The HicB-like antitoxin domain from a Microgenomates group bacterium offers a binder a surface of mixed chemistry, mostly strands. Greasy and aromatic side chains (I34, Y41, V43, Y45, F54) lie among charged ones of both signs (K36, E38, D39, K40, D53, K56). A binder must cover the former without leaving the latter unpaired, and a side chain that suits one patch may be wrong a few residues away. The binder here is a nanobody, a single antibody domain that makes contact mainly through its three variable loops, CDR1, CDR2 and CDR3. Every structure and every binding effect described below is a computer prediction; none has been measured at the bench.

Target sequence: MSKTPPRLTDKFQIQKKRVILDTMKTNILKYNVIIKKEDKYFVAYVPTLGISDFGKSLEEAKKNVKAAITVHVEGLIKTKSEVPPPDNEDFYISQAEITINKNPKFAY
Starting nanobody sequence: QVQLVESGGGLVQPGGRLRLSCAASGFETNRPLVQWYRQSPGTERELVAAIALSGGHTDYGDSVKGRFTISRDNAKTTVYLEMNSLKPEDTATYYCSAFQPLDKYWGRGTQVTVSS

Modelled complex:
Amino acid sequence: MSKTPPRLTDKFQIQKKRVILDTMKTNILKYNVIIKKEDKYFVAYVPTLGISDFGKSLEEAKKNVKAAITVHVEGLIKTKSEVPPPDNEDFYISQAEITINKNPKFAY
Amino acid sequence: QVQLVESGGGLVQPGGRLRLSCAASGFETNRPLVQWYRQSPGTERELVAAIALSGGHTDYGDSVKGRFTISRDNAKTTVYLEMNSLKPEDTATYYCSAFQPLDKYWGRGTQVTVSS
């Protein structure tokens, strides 16, 4: 009996497993987030998606933008739109300090 | 060119209503954050309201909570500030600002005067 589960249910079980795997399959998508403190807010920007959010703290901004990314990507999937590919490559930001002997004119 | 144009300011009696608009041009479709500020002569600019266009998250200054509502149109090209229960202390020049993407841009302002 267990060796020969119902033949229709075998096909259904296989398809159900594939559907379950598809629907339960967790896709981990990573998008780079740039956060800048501006006045009383932390503004979080997602370059690849062109979306942002904000918070009154770094952690709140991170939380809010993560939720915004999720809603945005789910919306694209729901409408069968293309989803911008995730940011899989390593990305580094640093600062370089220089000393110059002249007074620069800054472009504002 | 990025441009922000405020409109809808004017003279109104205390307890009245006013709707400000902030029309944006030259911006990308998904602007990250739009804010309303106000300033009276001799004071610093005060944050009034903020909206994240992507997620719809909003925030308000304490002095306007419950009276003002920030919103956006369906195309996300115009942001509104609905001002209810206006008080004389709401008299100020109201400025719209927006980020693209992390550079902040300002409008020229629109005057709101609440007089008894």
């Amino acid at each position: 009996m267990s060796k020969t589960p119902p033949r229709l249910t075998d096909k259904f079980q296989i398809q159900k497993k594939r559907v379950i795997l598809d629907t339960m399959k967790t896709n981990i998508l990573k998008y780079n987030v740039i956060i800048k403190k501006e006045d009383k807010y932390f503004v979080a920007y997602v370059p690849t998606l062109g979306i942002s959010d904000f918070g009154k703290s770094l952690e709140e901004a991170k939380k809010n933008v993560k939720a915004a990314i999720t809603v945005h990507v789910e919306g694209l999937i729901k409408t069968k739109s293309e989803v911008p590919p995730p940011d899989n490559e390593d990305f580094y930001i640093s600062q370089a300090e220089i000393t110059i002997n002249k007074n620069p004119k800054f472009a504002y | 060119q990025v441009q922000l144009v405020e409109s809808g300011g004017g003279l109104v009696q205390p307890g009245g209503r006013l709707r400000l608009s902030c029309a944006a041009s030259g911006f990308e479709t998904n602007r990250p954050l739009v804010q309303w500020y106000r300033q009276s002569p001799g004071t610093e600019r005060e944050l009034v309201a903020a909206i994240a266009l992507s997620g719809g998250h909003t925030d308000y200054g304490d002095s306007v909570k419950g009276r003002f509502t920030i919103s956006r149109d369906n195309a996300k090209t115009t942001v509104y500030l609905e001002m209810n229960s206006l008080k004389p202390e709401d008299t100020a020049t109201y400025y719209c600002s927006a980020f693209q993407p992390l550079d902040k841009y300002w409008g020229r302002g629109t005057q709101v005067t609440v007089s008894s």

Residues are numbered sequentially along each chain, not by an antibody scheme. In the starting model, CDR1 and CDR2 lie over the target's S52, D53 and F54, while CDR3 covers I34, K36, E38, V43 and Y45.

The variant P32T alters CDR1, and predicted binding is unchanged. In the starting design, P32 rests against the target's S52 and makes a hydrogen bond to it through its backbone. With threonine, only a slight touch on S52 remains. The lost contact has no visible cost, so this hydrogen bond probably contributes little. The mutation is not carried forward, and the starting design remains the working design.

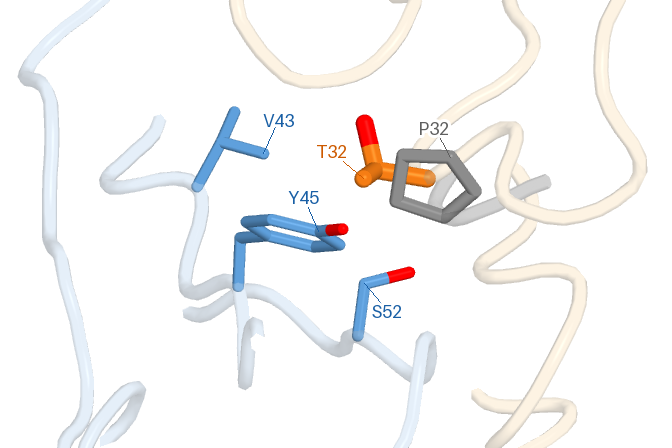
Close-up of P32T, with the old side chain in gray, the new one in orange and the target's V43, Y45 and S52 in blue. Each close-up shows one of several predicted models, with close polar atoms joined by dashes; the discussion ignores those that don't recur across predictions.

S54T, in CDR2, is a poorer predicted binder than the working design. The side chain of S54 sits against the target's I51 and hydrogen-bonds to the backbone of the target's S52. Threonine keeps the hydroxyl and adds only a methyl group, but the variant's modelled pose is too uncertain to read contacts from. The reason for the loss therefore stays open, and S54 is retained.

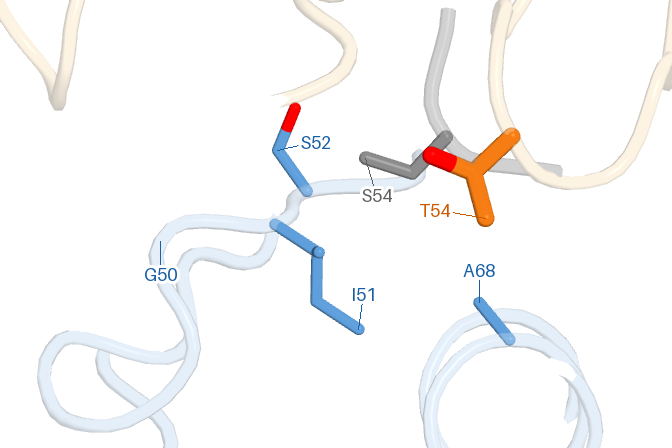
Close-up of S54T with the target's G50, I51, S52 and A68.

The next variant joins two CDR1 mutations, E28S + L33G, and the modelled interaction gets weaker. E28 has only a faint contact with the target's Y45, whereas L33 lies against the target's F54. Glycine has no side chain to offer that aromatic ring, which may account for much of the loss. The variant's pose is unreliable, however, and the two mutations are not tested apart. Neither is kept.

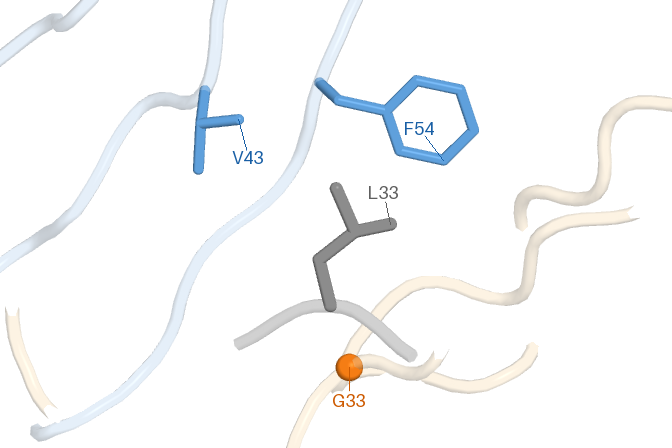
Close-up of L33G, laid onto the earlier design's pose, with the target's V43 and F54.

I51L + S54A changes two CDR2 residues of the binder and is predicted to be tolerated, with no clear gain or loss. The binder's I51 only grazes the target's F54, and leucine there makes no steady contact. A54 still rests on the target's I51 but can no longer make the serine's hydrogen bond to S52. Elsewhere, the backbone of the binder's R31 gains a hydrogen bond with the backbone of S52, while K104 loses its contact with the target's E38. These shifts may offset one another. The working design stays as it was.

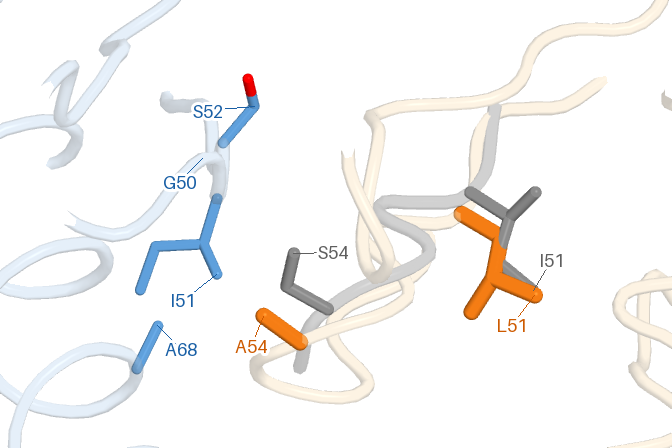
Close-up of S54A and I51L with the target's G50, I51, S52 and A68.

P101R places an arginine in CDR3, and the predicted effect is positive. Both the old proline and the new arginine lie against the target's Y45, so the list of partners does not change. What differs is the side chain: arginine is longer and positively charged, and such a group can interact favorably with an aromatic ring, which is a plausible source of the gain. P101R is carried forward, and the working design now has R101.

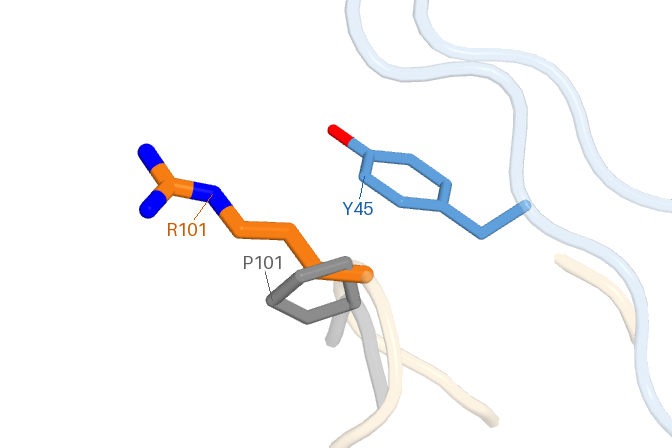
Close-up of P101R with the target's Y45.

H57V, in CDR2, is predicted to be damaging. In the working design, H57 hydrogen-bonds to the target's D53 and also lies against F54 and N64. Valine leaves only light touches on F54 and N64. Nearby, the binder's D59 moves into contact with the target's K56 and away from F54. Valine cannot form a side-chain hydrogen bond, so the loss probably reflects an acidic D53 left without its polar partner. H57 stays.

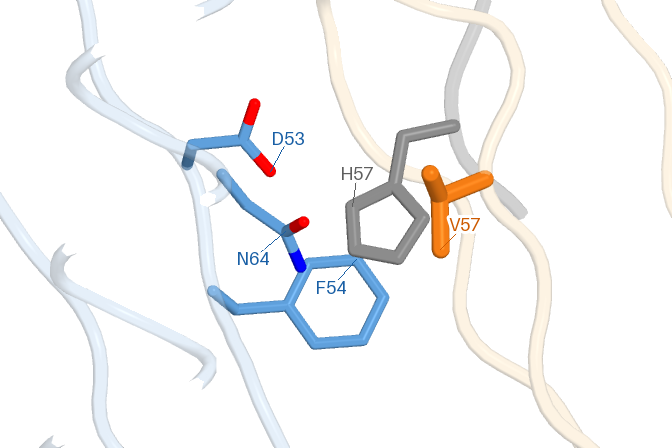
Close-up of H57V with the target's D53, F54 and N64.

I51W + L102K pairs a CDR2 mutation with one in CDR3, and predicted binding is reduced by a large margin. The binder's I51 has little contact to lose. L102 has much more: its side chain lies among the target's I34, K36 and Y45, and its backbone hydrogen-bonds to K36. Lysine would bring a positive charge to a largely greasy spot that already holds the target's own lysine, which may be the main fault. With no dependable pose and no separate test of the bulky W51, that remains an inference. Both original residues are retained.

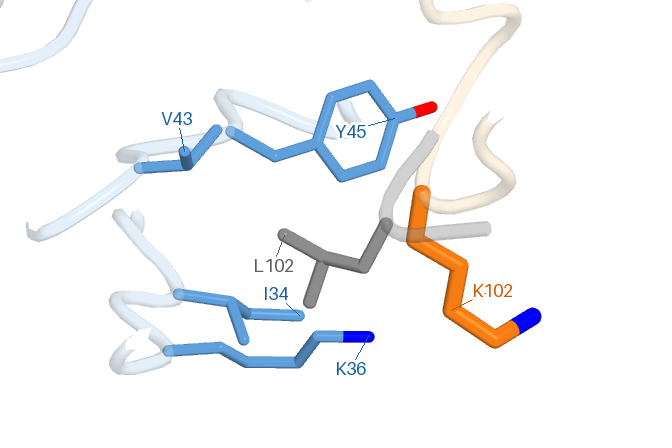
Close-up of L102K with the target's I34, K36, V43 and Y45.

L53I + F99P again spans CDR2 and CDR3, and this variant is a far poorer predicted binder. L53 has no lasting contact with the target in the working design. F99, by contrast, covers the target's E38 and V43. Proline is smaller, lacks the aromatic ring and stiffens the backbone, so F99P is the likelier culprit, although the pair is not separated and the pose is unreliable. The working design is unchanged.

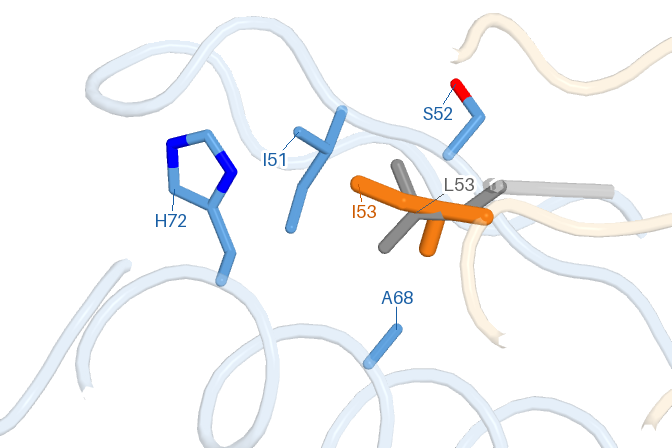
Close-up of L53I with the target's I51, S52, A68 and H72.

T58S + R101S reduces predicted binding. T58, in CDR2, only brushes the target's F54, and serine does the same. At position 101, serine still meets the target's Y45, but it is short and uncharged where arginine is long and positive. That fits the earlier gain from P101R. The model also shows H57 losing its hydrogen bond to D53, while L53 gains contact with the target's I51, so the cause cannot be pinned to one residue. R101 and T58 both stay.

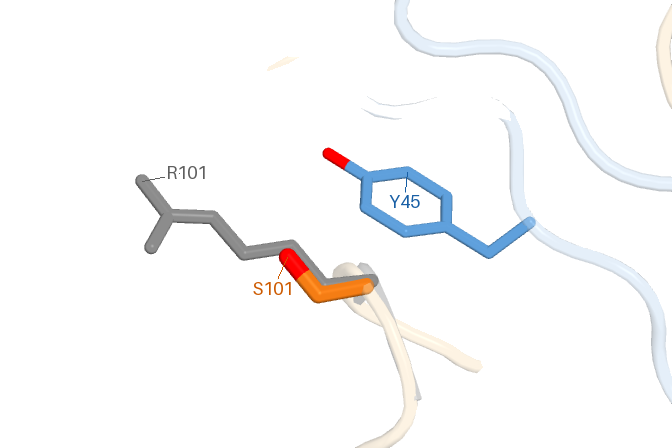
Close-up of R101S with the target's Y45.

T58S + K104S brings back the same CDR2 mutation beside a different one in CDR3, and the predicted effect is strongly negative. K104 has a light contact with the target's E38 in the working design. Serine removes a positive charge that sits near this acidic residue, a reasonable explanation for at least part of the damage. No trustworthy pose is available to confirm it, and T58S may contribute too. Neither mutation is adopted.

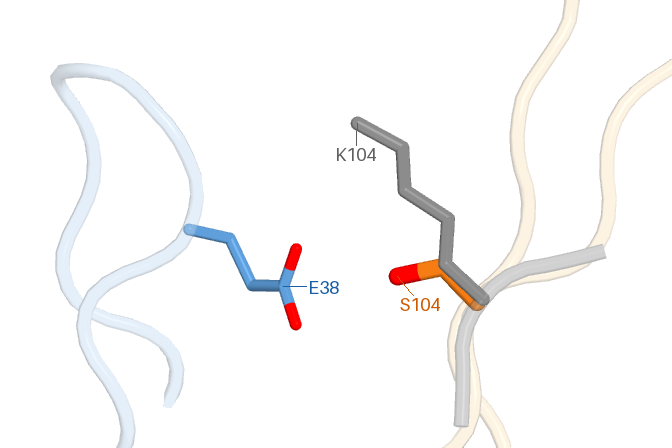
Close-up of K104S with the target's E38.

L33I + H57V changes CDR1 and CDR2 together, and the modelled interaction gets much weaker. I33 meets the target's S52, D53 and F54, where L33 had met V43 and F54. V57 keeps only N64, losing both F54 and the hydrogen bond to D53. Among the other changes, the binder's A52 leaves D53 and D59 leaves F54, though R101 gains a backbone hydrogen bond to S52. As with H57V alone, the missing polar partner for D53 probably matters, but the role of I33 cannot be read from this pair. The working design keeps L33 and H57.

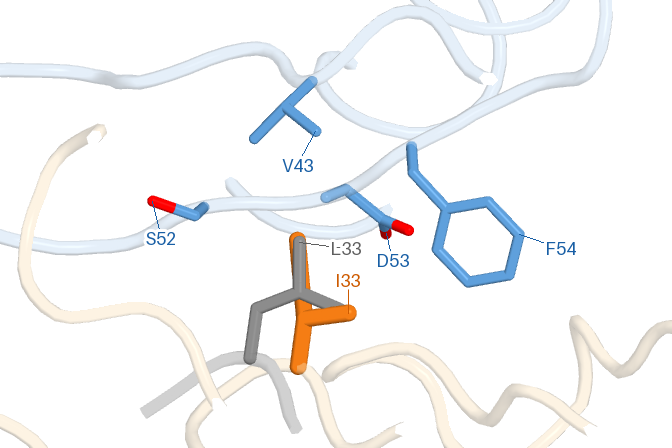
Close-up of L33I with the target's V43, S52, D53 and F54.

L33M is also a poorer predicted binder. Methionine touches the same two target residues as leucine, V43 and F54, so the contacts do not explain the result. Its longer, more flexible side chain may simply settle less well here. L33 is retained.

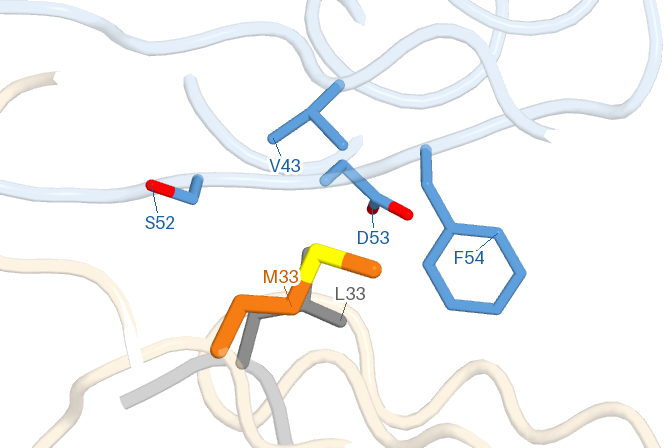
Close-up of L33M with the target's V43, S52, D53 and F54.

L33I + H57R is predicted to be advantageous. I33 touches V43, S52, D53 and F54 on the target, two more residues than leucine reaches. R57 forms a salt bridge with D53, hydrogen-bonds to N64 and lies against F54 as well. A positive charge facing the acidic D53 is a likely contributor, though the pair does not show how the gain divides between the two positions. Both mutations are carried forward, giving a working design with I33, R57 and R101.

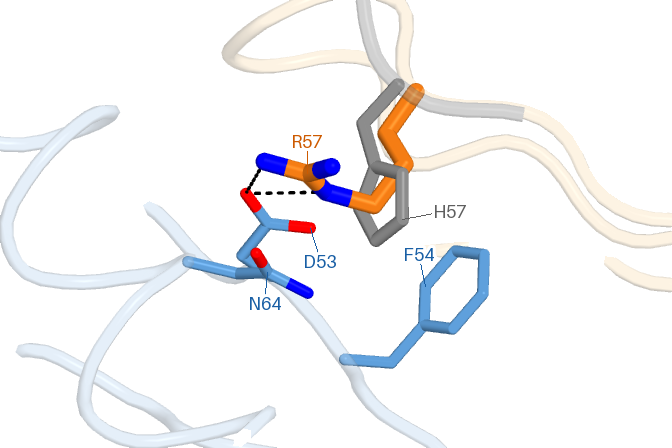
Close-up of H57R with the target's D53, F54 and N64.

F99L + Q100L alters neighboring residues in CDR3, and this variant is a better predicted binder. L99 covers the same target residues as F99, namely E38 and V43, and position 100 has no steady contact before or after. The visible differences lie elsewhere: R31 gains backbone-to-backbone hydrogen bonds with the target's G50 and S52, D59 gains a salt bridge with K40, and the binder's K65 no longer sits close to the similarly charged K56. These new polar contacts may explain the improvement, but the model does not show how the two leucines bring them about, or which one matters. Both are carried forward.

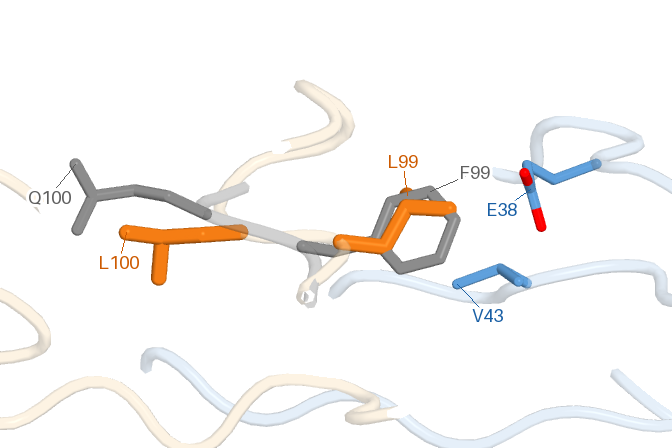
Close-up of F99L and Q100L with the target's E38 and V43.

R31S + S54K changes CDR1 and CDR2, and predicted binding is unchanged. S31 keeps the hydrogen bonds to G50 and S52, as expected when they run through the backbone. K54 holds on to the target's I51 and reaches further, touching V71 and H72 and hydrogen-bonding to H72. Against this, K65 returns to the neighborhood of K56, and that repulsion may cancel some of the benefit. The working design keeps R31 and S54.

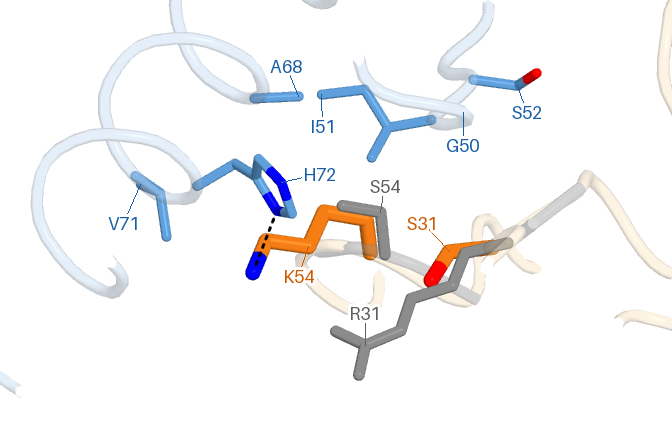
Close-up of S54K and R31S with the target's G50, I51, S52, A68, V71 and H72.

A50L, in CDR2, is predicted to be tolerated, with no net change. Both alanine and the larger leucine lie against the target's Y41 and F54. Around them, I33 exchanges F54 for V43, L47 exchanges K40 for D39, and D59 loses its salt bridge with K40. Any benefit from extra greasy surface may be spent on these adjustments. A50 remains.

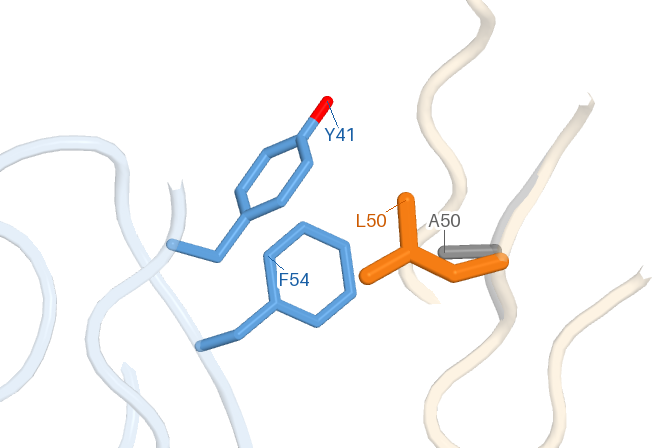
Close-up of A50L with the target's Y41 and F54.

The overall best design is therefore the one carrying P101R, L33I, H57R, F99L and Q100L, and it is a far better predicted binder than the starting nanobody.

Best design sequence: QVQLVESGGGLVQPGGRLRLSCAASGFETNRPIVQWYRQSPGTERELVAAIALSGGRTDYGDSVKGRFTISRDNAKTTVYLEMNSLKPEDTATYYCSALLRLDKYWGRGTQVTVSS

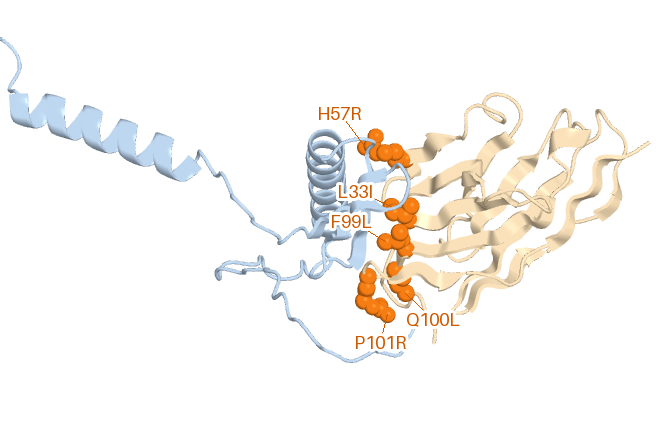
The whole complex of the best design, with the target in pale blue, the binder in pale orange and the side chains that differ from the start as orange spheres.

Taken together, the predictions favor a binder that matches this surface patch by patch. Position 57 should be polar and preferably positive, to pair with the target's D53 and N64; valine fails there both alone and beside L33I. Position 33 calls for a greasy side chain against F54, and isoleucine does well beside R57, while methionine is poorer and glycine appears in a losing pair. In CDR3, position 99 accepts phenylalanine or leucine over E38 and V43, position 101 favors arginine against Y45, and L102 fills the greasy spot formed by I34 and Y45 beside K36. K104 suits the acidic E38, and in the best design it forms a salt bridge there. D59, never varied, pairs with K40 and K56.

Other positions are more forgiving. Threonine at 32 and leucine at 50 change little, and position 54 accepts alanine or lysine in the pairs tried, though threonine there is worse for reasons the model does not reveal. The changes to avoid are a greasy residue facing D53, a lysine in place of L102, a proline at 99 and the loss of the positive charge at 104. The last three were seen only alongside a second mutation, so those warnings are probable rather than proven, even within the predictions.